# Fitting a minibinder to an AlkX-type regulator

How do you cover a greasy surface that has polar groups scattered through it? Our site is mostly helical and rich in leucine, valine and alanine, but arginine, histidine and aspartate interrupt it. A binder has to shield the hydrocarbon from water without stranding those groups.

The target is the HTH-type transcriptional regulator AlkX C-terminal Actinobacteria domain-containing protein from Nocardioides albidus, possibly just one domain of it.

Target sequence: MLVGHADDPRTGLEEGLRLFLETAAEDPLIGRVRSGDAHHDLVRIVTTDAAPLLVRVAEHLETAATAAWPHVDPATRGELARVLARLAVGYVTMPPEYDDSPAAIAAGLSVLLAPR

Our starting minibinder, 84 residues long: DDEDDEEDVREELDAFIEAFFSDDDDGEDEFAVFAKRAKRALRLLLDDDGIESLSPEEIINLLEYYLIYQFFGNAYERRRRRRR

Folding the sequences together gives this model.
Amino acid sequence: MLVGHADDPRTGLEEGLRLFLETAAEDPLIGRVRSGDAHHDLVRIVTTDAAPLLVRVAEHLETAATAAWPHVDPATRGELARVLARLAVGYVTMPPEYDDSPAAIAAGLSVLLAPR
Amino acid sequence: DDEDDEEDVREELDAFIEAFFSDDDDGEDEFAVFAKRAKRALRLLLDDDGIESLSPEEIINLLEYYLIYQFFGNAYERRRRRRR
């Protein structure tokens, strides 16, 4: 999905999730949100008032899912996009809660989430 | 106020995403606009004094660009490196 593996969408989703998690771990803005050092308005918008952000991110992820999985049921693509938006914002606000690597998390999520 | 400008920006972001997945894989013009806006968004979001002057809608727009850049901008740059 996120890295353009149209012929192997599970691998594409796995690689996209892995890249997102690796990038988030080193990102200065995400680091400030996770540590509690970010501006309170920014924190509010990614936590308690996140619905507008979630809707917009999901719309873009649905565009990507449509391009990556053109043969998958449209309702399934929309559900995947909405789940991925929630996971992304969740990982913006908190680091992974266990010692799992980005690679391990991405592998598990791609098995659970990739459409057939 | 600025809803029309923000809507045009979101349409450009979707156009980049569609170009990213196209077989022609020629999204250089769209990527340049996207990368510039994502870098500006990061700069503004890291500036606490700057955030004080932004409306909630403006903060959401900057975050939208920044997050989508994290999904696709790095992948596009990797693709460009492999082509060279």

Every structure here is modelled, and every verdict on binding is a prediction drawn from the model, not a measurement. At each step we make replacements in the best binder so far, which we call the reference.

## Step 1: E52N and F72K

In summary, E52N with F72K is a predicted setback. Binder Asn52 keeps the glutamate's hydrogen bond to target His39. In helix 4, however, Phe72 lies against target Leu2, Leu61 and Ala64, while lysine finds no lasting partner. A charge probably suits that nonpolar patch poorly.

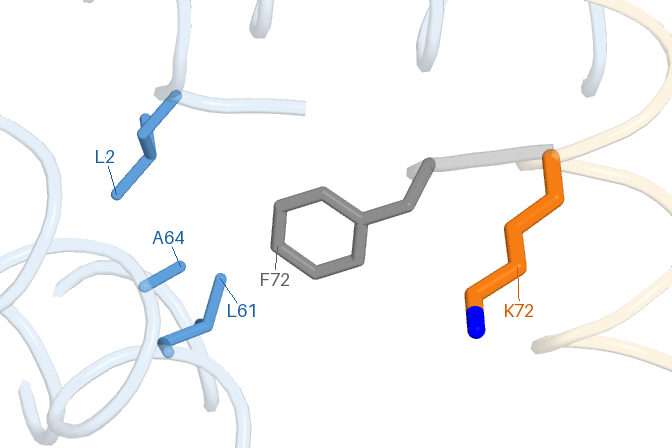
F72K beside target Leu2, Leu61 and Ala64, with the old side chain gray, the new one orange and target residues blue. Dashes in these pictures mark polar contacts in a single prediction; only those that persist from model to model count as bonds in the text.

## Step 2: F21V and Q70L

The computed outcome of F21V and Q70L is a more stable complex, our new reference. In helix 1, valine gives up the phenylalanine's reach to target Leu2 but still covers Ala64, Ala67 and Ala68. In helix 4, Gln70 touches target Thr23 and hydrogen-bonds to Asp27; leucine instead rests against target Phe20, Asp27 and Ile30. The extra nonpolar contact may repay the lost bond.

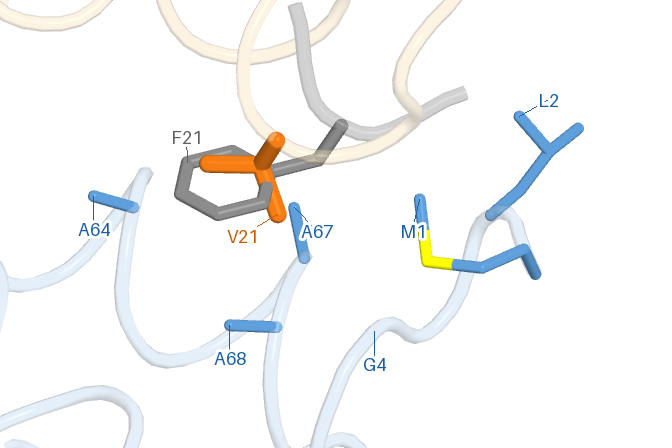
F21V near target Leu2, Ala64, Ala67 and Ala68.

## Step 3: E52Q and N74R

Engineered into the reference, E52Q and N74R are predicted to preserve binding, so we leave them behind. Gln52 only grazes target His39, to which the glutamate bonds. Arg74 still touches target Thr23, without the asparagine's hydrogen bond. Neither bond appears essential.

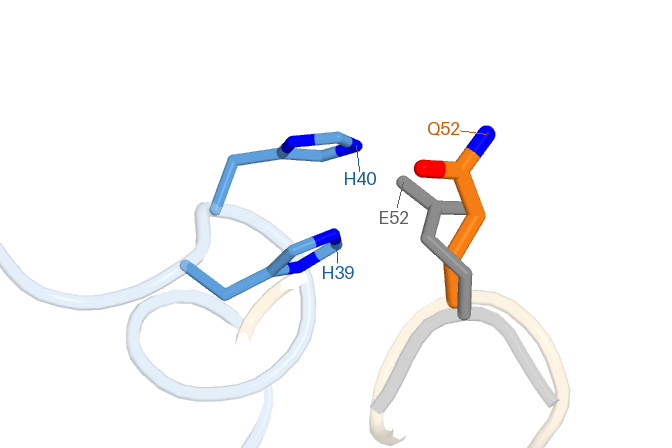
E52Q beside target His39 and His40.

## Step 4: R10W and I17V

When R10W and I17V enter the reference, predicted binding declines. Tryptophan removes a positive charge near target Arg56 and leans on His60, which sounds helpful. But where binder Ile17 spans target His60, Thr63 and Ala64, valine reaches only Ala64, and binder Asp14 and Glu18 lose their packing against Thr63. Helix 1 may simply sit less snugly.

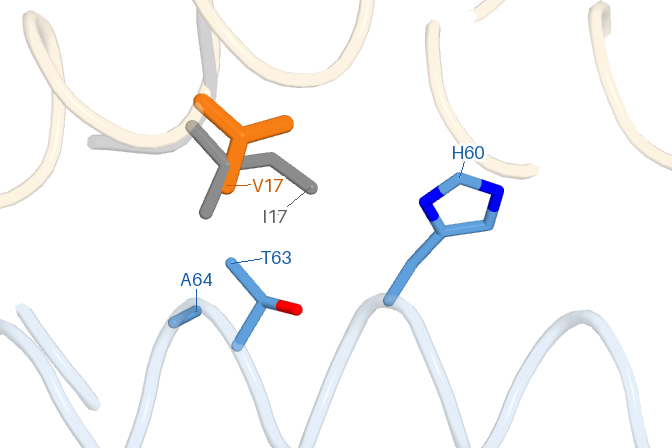
I17V facing target His60, Thr63 and Ala64.

## Step 5: I60T and Y65T

I60T with Y65T amounts to a predicted improvement, and we carry both forward. Binder Ile60 touches target Ile45, Pro52 and Arg56; the smaller threonine settles on Pro52 and Leu53, while binder Ile59 gains target Asp41 and Leu42. Position 65 has no persistent contact either way. Helix 4 may seat better, despite lost salt bridges to target Arg56 and Glu22.

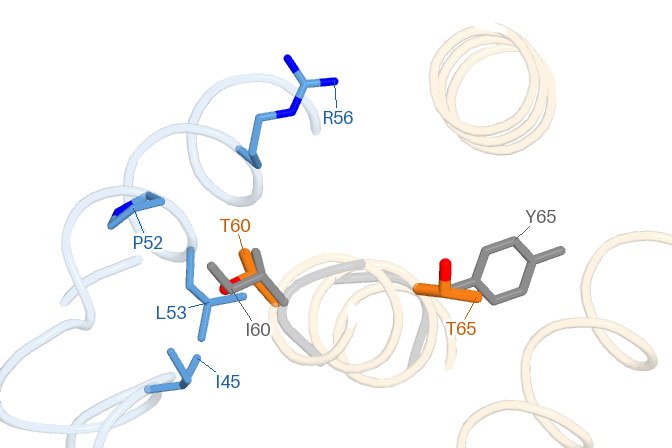
I60T and Y65T, with target Ile45, Pro52, Leu53 and Arg56.

## Step 6: E64Y and F72E

The modelled outcome of E64Y and F72E is a destabilized complex. Binder Tyr64 adds contact with target Val57 but forfeits the glutamate's salt bridge to Arg56 and hydrogen bond to His60. Glu72 bonds to target His60 and the Met1 backbone, abandoning the phenylalanine's place on Leu61 and Ala64. New hydrogen bonds seem poor payment for that nonpolar cover.

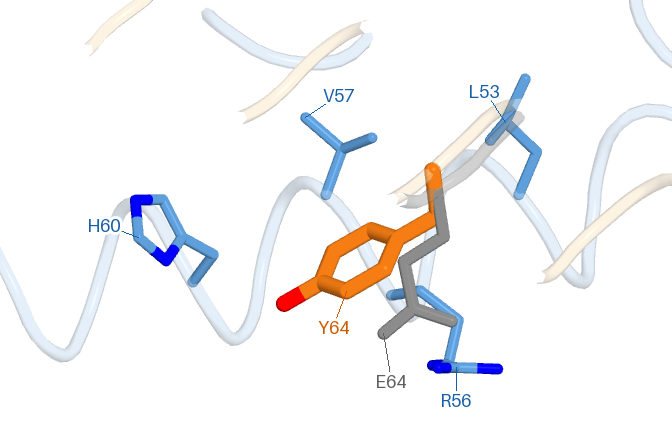
E64Y among target Leu53, Arg56, Val57 and His60.

## Step 7: F72W and A75E

Built into the reference, F72W and A75E loosen predicted binding. Tryptophan retains target Leu61 and Ala64 and adds Leu2, including a backbone hydrogen bond. Glu75 presses on target Leu19, which alanine only brushes, but brings its charge near Glu15. Repulsion could be the cost, or the larger ring could disturb the fit: binder Leu70 loses target Phe20.

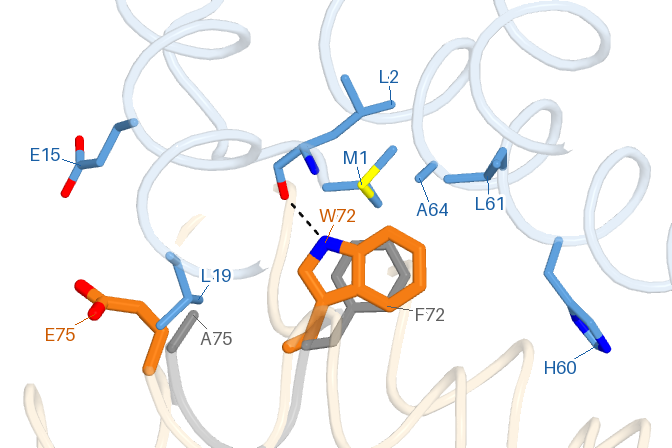
F72W and A75E, with target Leu2, Glu15, Leu19, Leu61 and Ala64.

## Step 8: D14L and E52N

With D14L and E52N introduced, binding is expected to decline. Binder Asp14 hydrogen-bonds to target His60 and Thr63; leucine can only lie against Thr63. Asn52 again keeps its bond to target His39. The lost helix 1 bonds are a plausible cause, though E52N has now appeared in two weaker designs.

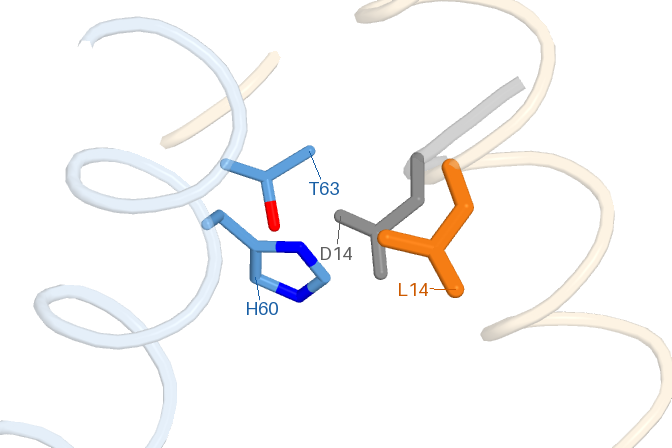
D14L opposite target His60 and Thr63.

## Step 9: R10K and L63F

The summary for R10K and L63F is a predicted setback. Lys10 leaves target Arg56 and scarcely reaches Glu59 and His60. Binder Leu63 sits among target Leu42, Ile45, Val46 and Leu53; phenylalanine loses Ile45 but adds Leu29, Ile30 and Val92. These contacts look attractive and do not explain the result.

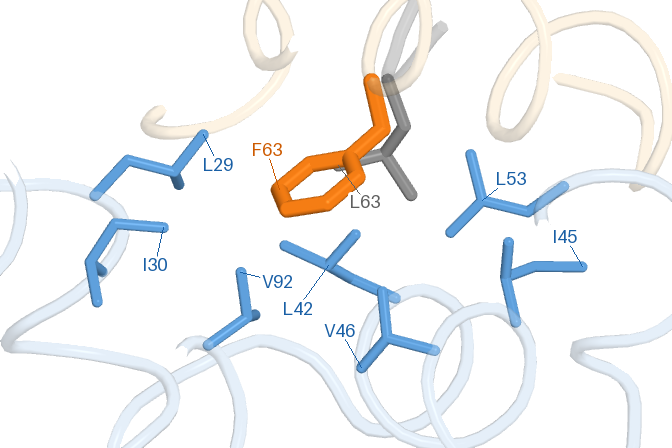
L63F among target Leu29, Ile30, Leu42, Ile45, Val46, Leu53 and Val92.

## Step 10: E64A and G73H

E64A and G73H stabilize the modelled complex and join the reference. Binder Ala64 surrenders the glutamate's bonds to target Arg56 and His60, and position 73 stays clear of the target. But look at the neighbors: binder Leu67 gains target Val92, Ile68 gains Val57, and Glu6 forms a salt bridge with Arg56. A small residue may let helix 4 nestle closer, although histidine's share is unknown.

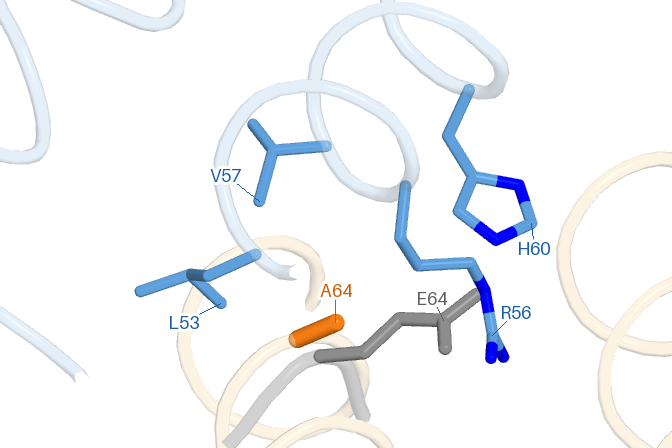
E64A beside target Leu53, Arg56, Val57 and His60.

## Step 11: D14G, N61F and R79T

Engineered into the reference, D14G, N61F and R79T sharply loosen predicted binding, and the binder shifts position. Glycine loses the aspartate's bonds to target His60 and Thr63, and tends to weaken helices. Phe61 touches target Arg56 but cannot hydrogen-bond to it as asparagine does. Position 79 merely skims the target's N-terminal loop, before and after. Losing polar anchors on both helices probably explains the movement.

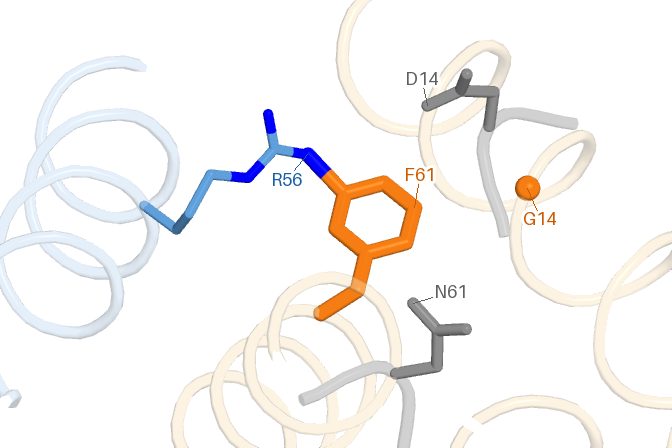
D14G and N61F with target Arg56, the old binder laid onto the new pose.

## Step 12: S22T and N61A

When S22T and N61A are introduced, predicted binding falls steeply. Thr22 loses the serine's faint touch on target Ala67. Ala61 cannot maintain the hydrogen bond to target Arg56, and binder Asp14 lets go of Thr63. A large and a small replacement of Asn61 have now both accompanied big losses, suggesting that its amide matters.

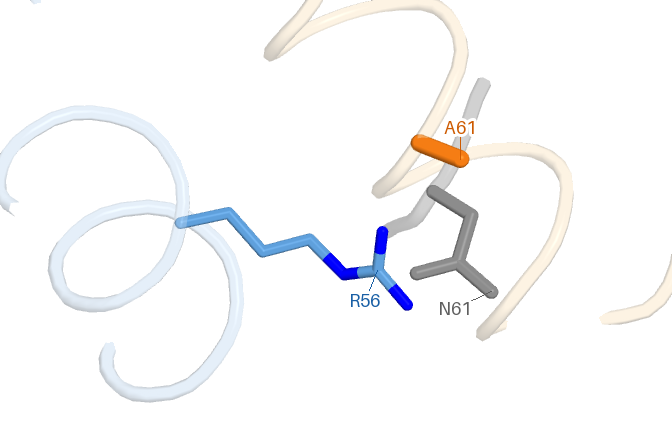
N61A facing target Arg56.

## Step 13: V9N, L13I and S22T

Together, V9N, L13I and S22T are a predicted improvement and give us a new reference. All lie in helix 1. Asn9 just reaches target Arg56, which valine does not, and Ile13 takes over the leucine's contact with His60. Thr22 now rests on target Ala67, so S22T alone probably does not explain the previous drop. These modest changes do not clearly account for the gain.

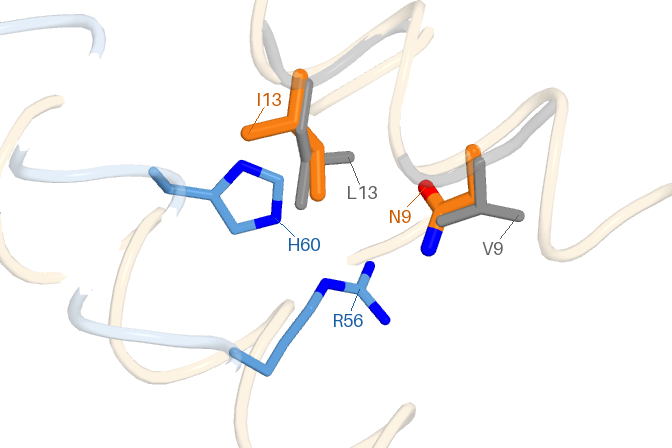
L13I and V9N near target Arg56 and His60.

## Step 14: I59L and N74A

The computed outcome of I59L and N74A is an essentially unchanged complex, so the reference stands. Leu59 extends the isoleucine's contact with target Ile45 to Asp41 and Leu42. Ala74 stays on target Leu19 but drops the hydrogen bond to Thr23. The effects may cancel, or both may be small.

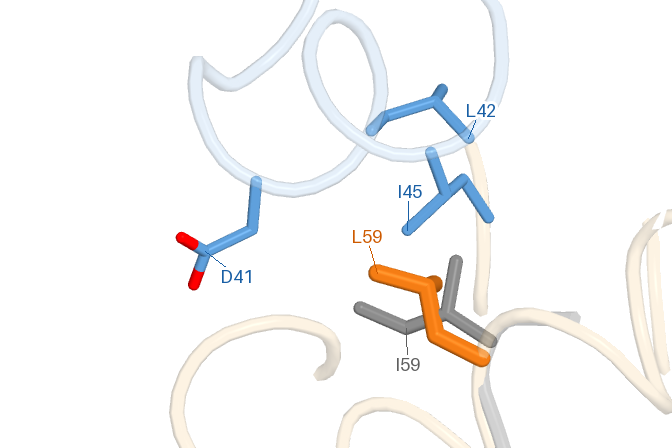
I59L beside target Asp41, Leu42 and Ile45.

## Step 15: D14E and L63Q

Placed in the reference, D14E and L63Q greatly weaken predicted binding. The model offers no reliable binding arrangement, so we cannot read new contacts. Glutamate may be too long to reproduce binder Asp14's bonds to target His60 and Thr63, and glutamine puts an amide where leucine meets the nonpolar target Leu53.

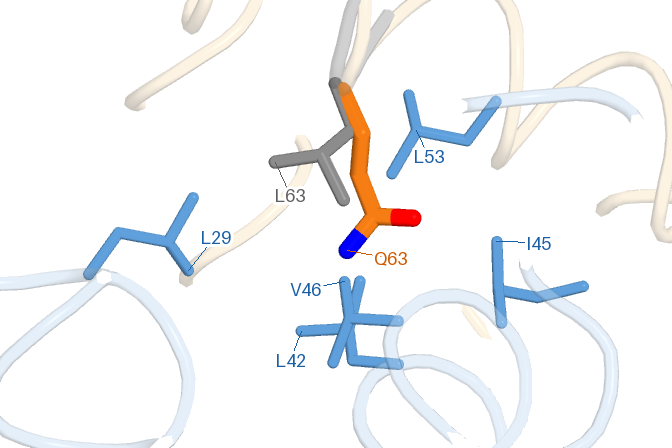
L63Q, with target Leu29, Leu42, Ile45, Val46 and Leu53.

## Step 16: R10D, G27A and I59L

When R10D, G27A and I59L go in, predicted binding holds steady, and we keep the reference. Asp10 turns repulsion from target Arg56 into a salt bridge and bonds to His60. Loop position 27 stays off the target, and Leu59 trades target Ile45 for Asp41. The better charge pairing brings no net gain, perhaps because binder Thr22 and Ala64 lose contacts.

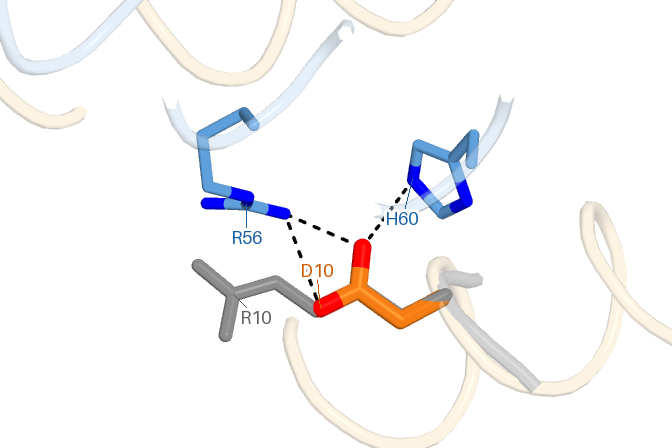
R10D beside target Arg56 and His60.

## Step 17: F20L and R79L

In summary, F20L with R79L is a large predicted setback. Binder Phe20 covers target Val3 and Gly4, whereas leucine hardly reaches Val3. Position 79 only skims that loop with either side chain, and the binder's Glu6 salt bridge to target Arg56 disappears. The missing ring is a likely cause, but both designs lacking Arg79 fare very poorly, so it may matter too.

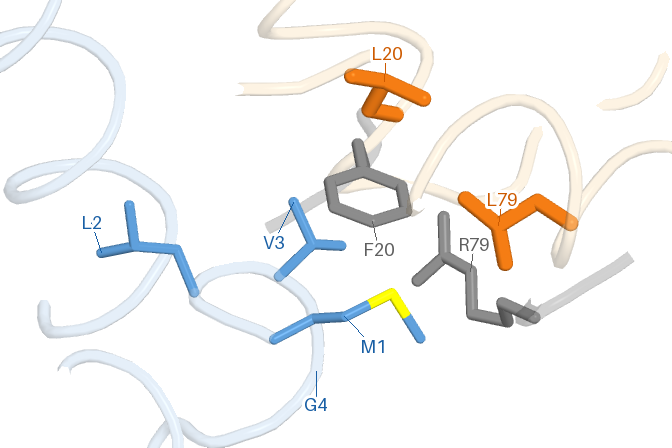
F20L and R79L along target Met1, Leu2, Val3 and Gly4.

## What this target wants

The best design comes from step 13 and carries V9N, L13I, F21V, S22T, I60T, E64A, Y65T, Q70L and G73H. Its modelled interface is confident, and it is predicted to bind far better than the start.

Final sequence: DDEDDEEDNREEIDAFIEAFVTDDDDGEDEFAVFAKRAKRALRLLLDDDGIESLSPEEITNLLATYLIYLFFHNAYERRRRRRR

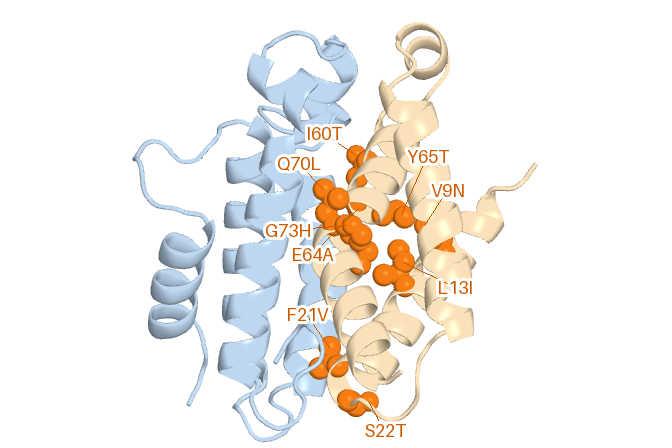
The final complex, with the target pale blue, the binder pale orange and side chains that differ from the start as orange spheres.

Because replacements come in groups, our lessons about single positions are inferences. The predictions favor a nonpolar face on binder helix 4: Leu63 and Leu67 on target Leu53, Ile68 on Val57, and Leu70 and Phe71 on target Phe20. They favor compact side chains at binder positions 21, 60 and 64, with Ile17 spanning target His60 to Ala64 and the binder's Phe20 covering the N-terminal loop.

They also favor short polar anchors: binder Asp14 for target His60 and Thr63, and Asn61 for Arg56. Positions 59 and 74 look more forgiving. Avoid removing those anchors, putting a charge or a larger ring at 72, or making 63 polar or bulkier, and be cautious with Arg79. In these models, a close fit often counts for more than an added salt bridge or hydrogen bond.